Designing a minibinder against GABARAPL1

The target was GABA type A receptor associated protein like 1, or GABARAPL1: LRSIMKFQYKEDHPFEYRKKEGEKIRKKYPDRVPVIVEKAPKARVPDLDKRKYLVPSDLTVGQFYFLIRKRIHLRPEDALFFFVNNTIPPTSATMGQLYEDNHEEDYFLYVAYSDESVYGK

The starting design was a 94-residue minibinder: GFWALEELSLEEEPNGKVRIVISFESDKGKVFFLPQTLDKNSKQYKRLIKLLKNTGLLNKDGKVNVVLTEKQFKKFKKELEKILGKPIEIYDDQ

The site ran along a target strand, from Lys52 to Pro56. To one side lay Glu21, Ile25, Tyr29, Pro34 and Phe108; to the other lay Leu59 and a helix bearing Gln63, Phe66, Leu67, Lys70 and Arg71. The binder paired its fourth strand with the target's strand and laid its first against that helix. Nothing was tested at the bench, so all structures and effects on binding here are a model's predictions. Each step mutated the best design so far, called the parent.

The first step put tyrosine in place of Phe2, arginine in place of Lys53 and isoleucine in place of Val67. Predicted affinity decreased. On the first strand, Tyr2 gained a hydrogen bond to the target's Asp58 but left its Leu67. Ile67 kept the strand pairing while trading the target's Leu59 for Phe64 and Leu67, and Arg53 kept a backbone bond to the target's Tyr29. No single mutation could be blamed.

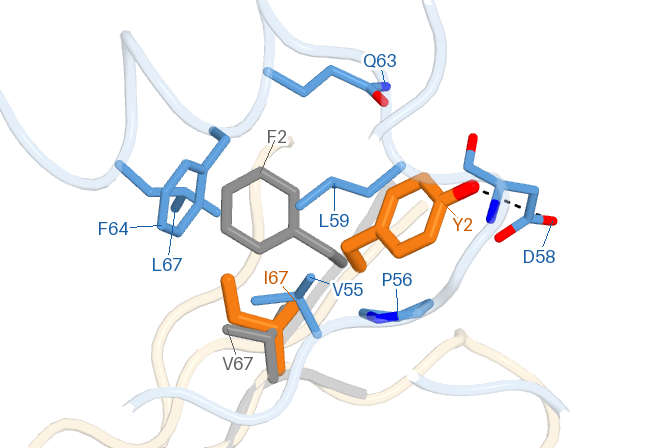
Tyrosine in place of Phe2 and isoleucine in place of Val67 near the target's Pro56, Asp58, Leu59 and Leu67, with old side chains gray, new ones orange and target residues blue. Throughout, dashed lines are the polar contacts of just the one model drawn; the discussion ignores those that don't recur across predictions.

With tryptophan in place of Leu5, predicted affinity was about the same. This first-strand residue bonded to the target's Arg71 through its backbone, which either side chain allowed. The parent was kept.

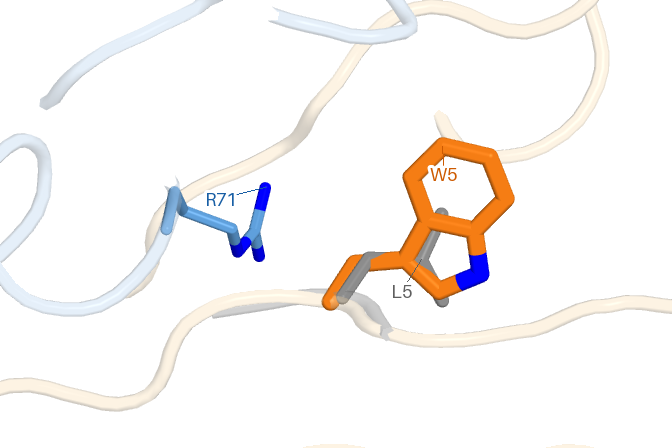
Tryptophan in place of Leu5, with the target's Arg71.

Next came tryptophan in place of Phe2, arginine in place of Lys53 and aspartate in place of Gly56. The predicted effect was strongly negative, and the binder could no longer be placed reliably on the target. Tryptophan may have been too bulky for the patch around the target's Leu59 and Leu67, or aspartate unwelcome near its Tyr29, but there were no trustworthy contacts to check.

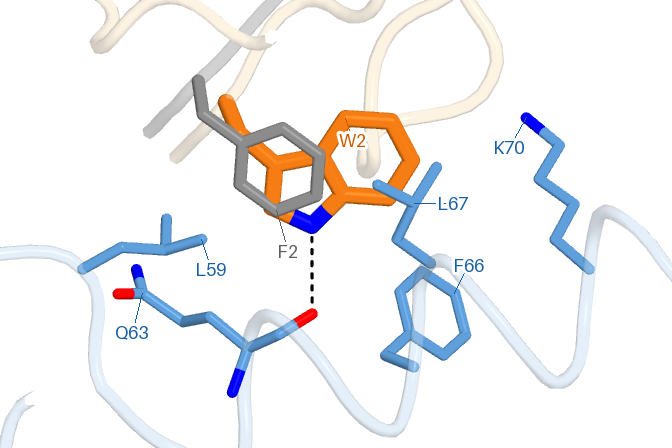
Tryptophan in place of Phe2, with the target's Leu59, Gln63, Phe66 and Leu67.

Glutamate in place of Lys63 was expected to enhance affinity, and this design became the parent. Both side chains only grazed the target, near its Lys50 and Lys52, from the loop before the binder's fourth strand. The gain was plausibly electrostatic, since a negative charge replaced a positive one beside a basic surface.

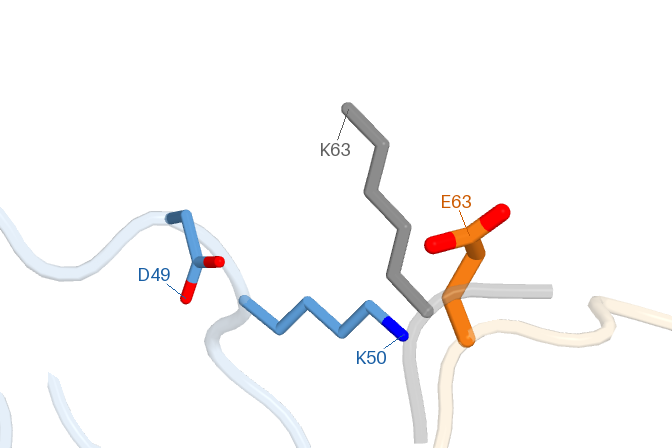
Glutamate in place of Lys63, with the target's Asp49 and Lys50.

The following step combined lysine in place of Gln44, valine in place of Gly56 and tryptophan in place of Val64. Predicted affinity increased, and all three were carried forward. Position 44, in the first helix, made no lasting contact either way, and Val56 gave up glycine's backbone bond to the target's Tyr29. Val64 had touched only the target's Lys52, whereas Trp64 reached from its loop into a largely hydrophobic pocket formed by Glu21, Ile25, Pro34, Lys52, Tyr53, Leu54 and Phe108, and hydrogen-bonded to Glu21.

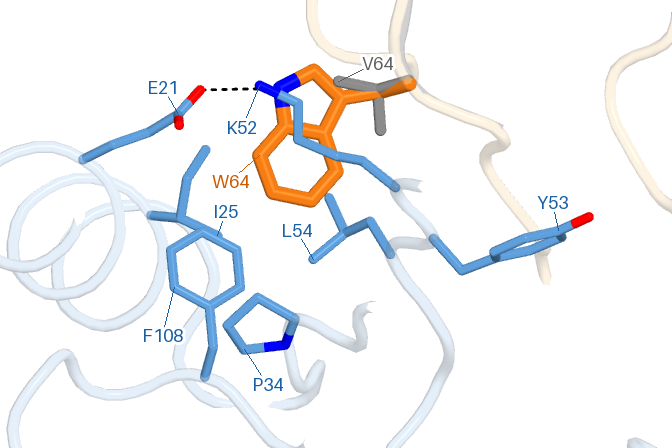
Tryptophan in place of Val64, among the target's Glu21, Ile25, Pro34, Leu54 and Phe108.

Then valine went back in place of Trp64, and predicted affinity decreased sharply. Of the pocket contacts, only the target's Lys52 remained. This reversal isolated the tryptophan as a major contributor, most likely because its broad ring buried greasy surface that valine could not reach. Trp64 stayed.

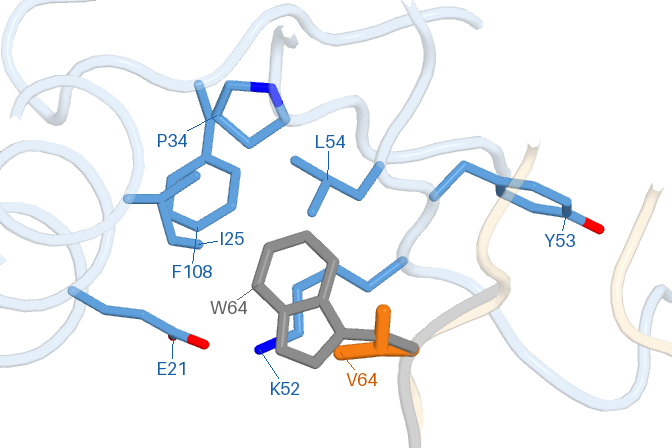
Valine in place of Trp64, with the target's Ile25, Pro34, Lys52 and Phe108.

Tyrosine in place of Leu57 had a neutral predicted effect. The leucine, in a loop, had no consistent contact, while tyrosine rested against the target's Ile25 and Tyr29. Added contact at the pocket's edge did not pay, and the mutation was dropped.

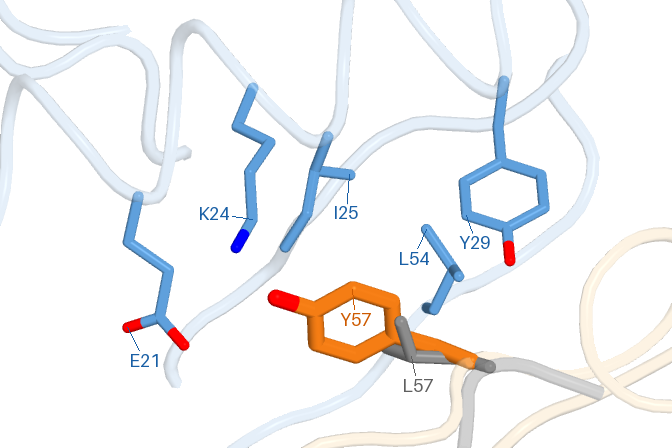
Tyrosine in place of Leu57, near the target's Ile25 and Tyr29.

Tyrosine in place of Lys53, arginine in place of Asn54 and lysine in place of Trp64 were together expected to reduce affinity greatly. No dependable binding arrangement emerged. Swapping the pocket's aromatic ring for a charged chain was the likeliest cause, although the two mutations in the first helix, near the target's Tyr29, may have contributed.

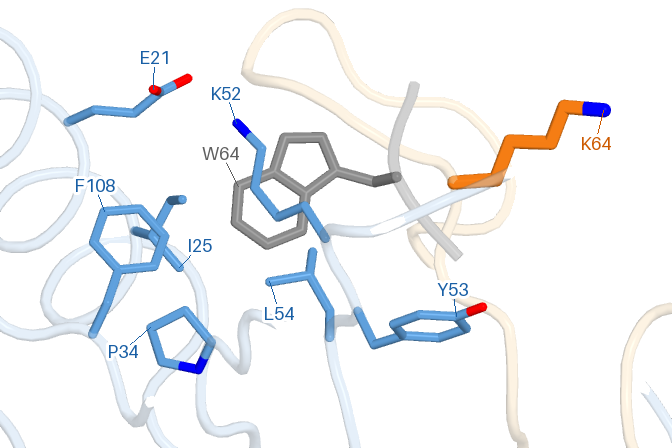
Lysine in place of Trp64, with the target's Glu21, Ile25, Leu54 and Phe108.

Another step set aspartate in place of Asn54, aspartate in place of Leu57 and valine in place of Trp64. The predicted effect was negative. Asp54 remained marginal to the interface, Asp57 touched the target's Tyr29 but brought a like charge near its Glu21, and Val64 again left the pocket mostly empty. The contacts did not explain why the decline was milder than with valine alone.

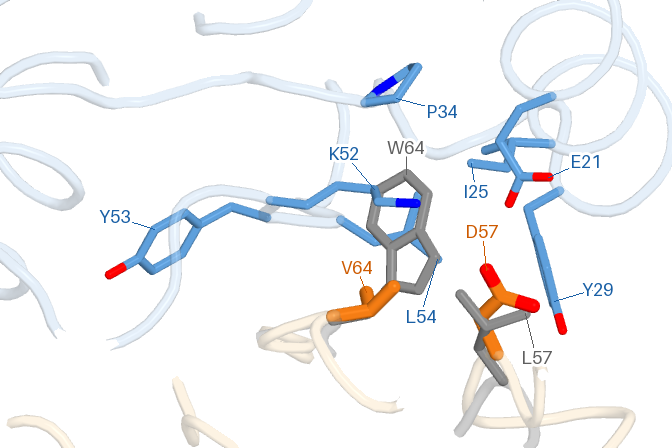
Valine in place of Trp64 and aspartate in place of Leu57, with the target's Glu21, Ile25 and Tyr29.

For serine in place of Thr69, the predicted effect was positive, giving a new parent. Both residues sat on the fourth strand against the target's Pro56. Elsewhere, the binder's Asn54 gained a backbone hydrogen bond to the target's Tyr29. Losing a methyl group may have let the binder settle differently, though the local contacts offered no explanation.

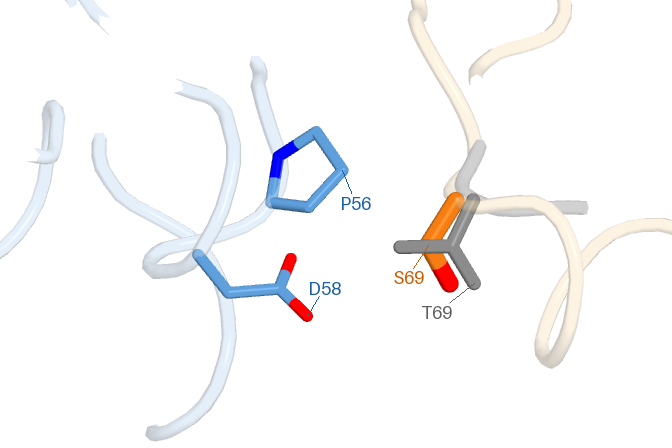
Serine in place of Thr69, beside the target's Pro56 and Asp58.

Phenylalanine in place of Leu5 left predicted affinity essentially unchanged, and was not kept. As with tryptophan, the backbone bond to the target's Arg71 persisted and the ring found nothing to pack against.

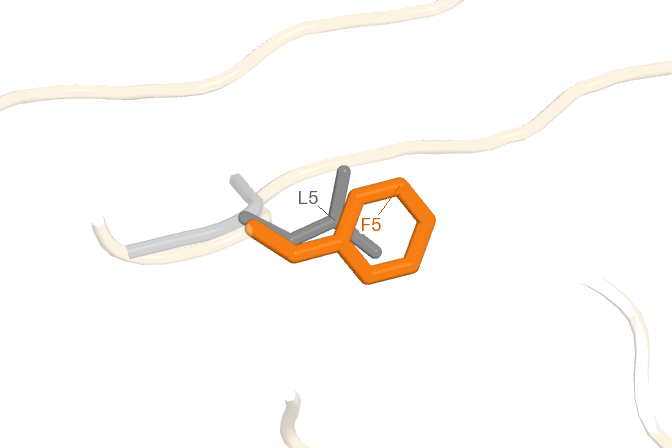
Phenylalanine in place of Leu5, with no target residue near enough to draw.

Glutamine in place of Leu5 also made no clear difference to predicted affinity. The same backbone bond held, and the binder's Ala4 picked up contact with the target's Leu67. Since aliphatic, aromatic and polar residues fared alike, this side chain apparently mattered little. Leucine remained.

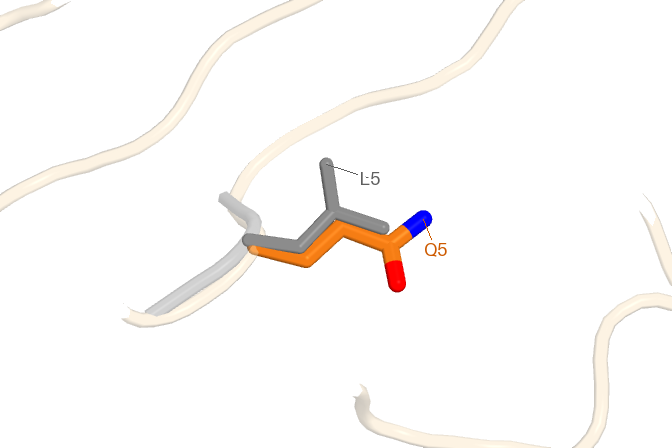
Glutamine in place of Leu5, with no target residue within drawing range.

When methionine went in place of Val66, predicted affinity decreased. Valine had only brushed the target's Leu54, while methionine packed against it, so the contacts did not account for the loss. Perhaps the branched valine, a good strand former, better supported the binder's fourth strand.

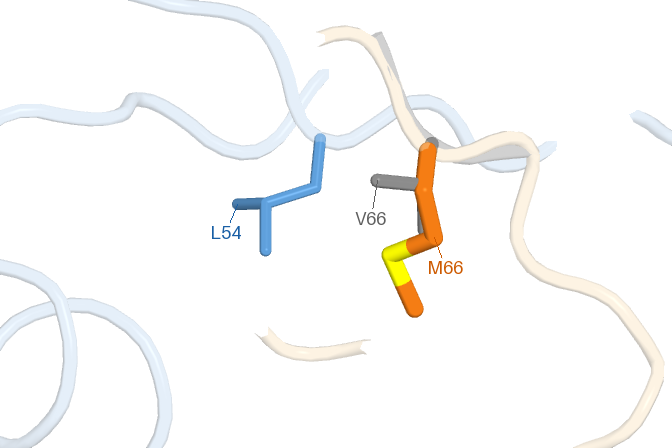
Methionine in place of Val66, next to the target's Leu54.

Tryptophan in place of Glu6 was predicted to leave affinity much as it was. It removed the first strand's salt bridge to the target's Arg71 and made no stable contact in return, suggesting that this ion pair contributed little. The parent stood.

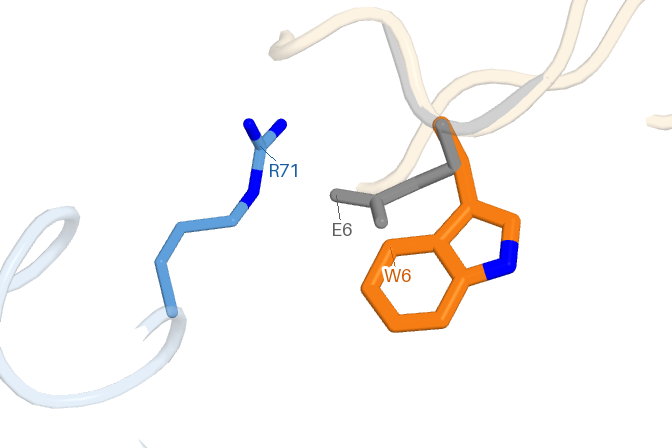
Tryptophan in place of Glu6, with the target's Arg71.

The next step brought leucine in place of Phe2, leucine in place of Ala4 and tyrosine in place of Leu68. Predicted affinity decreased steeply. Leu2 lost the target's Phe66 and Leu67, Leu4 leaned on its Arg71, and Tyr68, on the fourth strand, hardly reached the target. Despite some new contacts elsewhere, the binder's Leu5, Glu25 and Asn54 lost their polar links. The interface seemed to have shifted, for reasons that could not be pinned on one mutation.

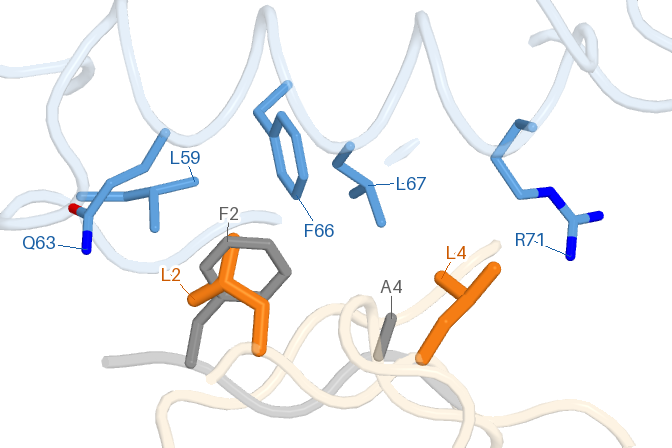
Leucine in place of Phe2 and of Ala4, with the target's Leu59, Phe66, Leu67 and Arg71.

Glutamine in place of Trp64, tryptophan in place of Asn65 and methionine in place of Val66 had a strongly negative predicted effect. Gln64 touched only the target's Lys52. Trp65 kept the backbone pairing with that lysine but lost the pairing with the target's Leu54 and the hydrogen bonds to its Lys50 and Arg71. Met66 again packed against Leu54. A tryptophan one position along did not reach the vacated pocket.

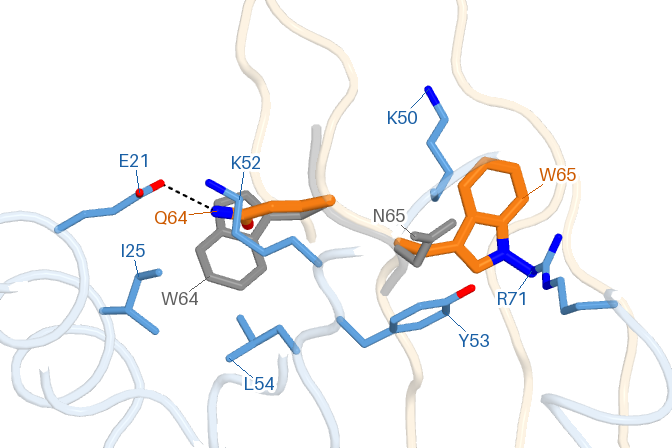
Glutamine in place of Trp64 and tryptophan in place of Asn65, with the target's Ile25, Lys52, Leu54 and Arg71.

With glutamine in place of Glu25, asparagine in place of Val56 and aspartate in place of Asn65, the predicted effect was neutral. On the second strand, Gln25 turned a salt bridge to the target's Lys70 into a hydrogen bond, while the binder's Glu6 gained a salt bridge to that lysine. Asn56 added a backbone bond to the target's Tyr29. Asp65 preserved the strand pairing and formed a salt bridge with the target's Arg71, but let go of its Lys50. These exchanges may have balanced out, and none was adopted.

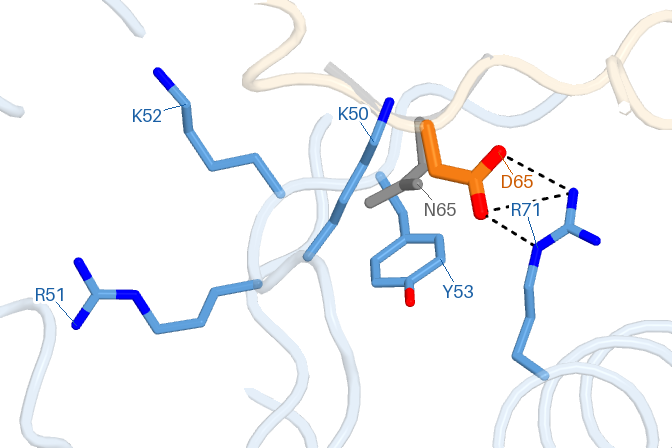
Aspartate in place of Asn65, with the target's Lys50, Lys52, Tyr53 and Arg71.

Isoleucine in place of Phe2 was expected to reduce affinity. Like leucine, it held the target's Leu59 and Gln63 but lost Phe66 and Leu67. Made alone, this mutation suggested that a smaller aliphatic side chain could not cover the patch as the phenyl ring did. Phe2 was retained.

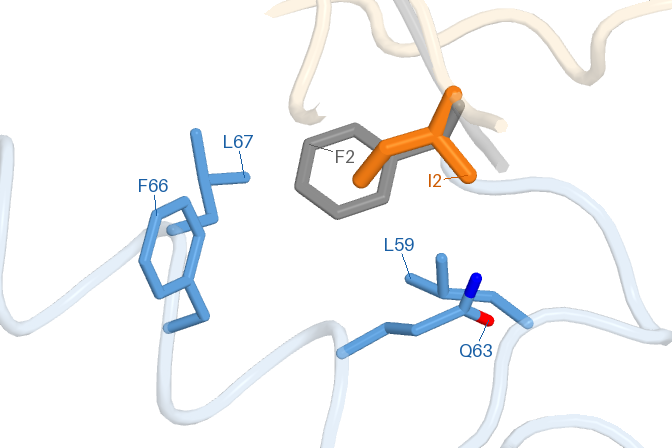
Isoleucine in place of Phe2, with the target's Leu59, Gln63, Phe66 and Leu67.

The best design overall was the one that had gained Ser69, and it also carried Lys44, Val56, Glu63 and Trp64. Its interface was modelled with confidence, and its predicted affinity was far above that of the start.

Its sequence was: GFWALEELSLEEEPNGKVRIVISFESDKGKVFFLPQTLDKNSKKYKRLIKLLKNTVLLNKDGEWNVVLSEKQFKKFKKELEKILGKPIEIYDDQ

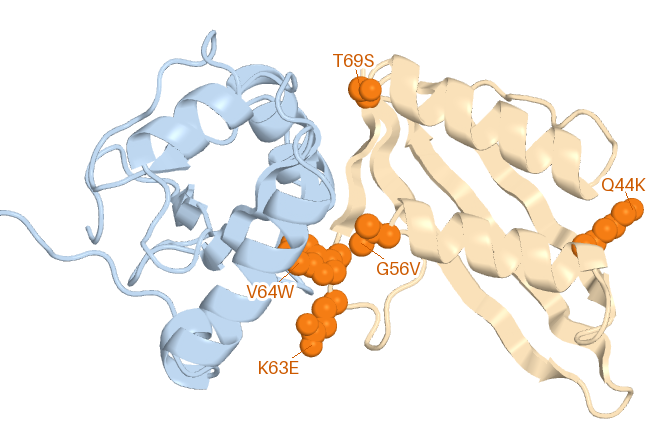
The final complex, with the target pale blue, the binder pale orange and side chains that differ from the start as orange spheres.

The predictions favored two aromatic anchors flanking a paired strand. Binder position 64 wanted tryptophan, in the target pocket lined by Ile25, Pro34, Leu54 and Phe108; every design that replaced it with valine, lysine or glutamine fared worse. Position 2 did best with phenylalanine, spanning the target's Leu59, Phe66 and Leu67. Isoleucine fell short there, as did leucine, tyrosine and tryptophan, though those three were tried only alongside other mutations.

Between the anchors, the predictions favored keeping the backbone pairing of binder positions 65 and 67 with the target's Lys52 and Leu54, with a small polar residue at 65, valine at 66 and serine at 69. They preferred glutamate to lysine at 63, where the final design formed a salt bridge to the target's Lys52. Larger rings at binder positions 5, 6 and 57 bought nothing. The changes to avoid, by these predictions, were shrinking either anchor and crowding the paired strand with bigger side chains.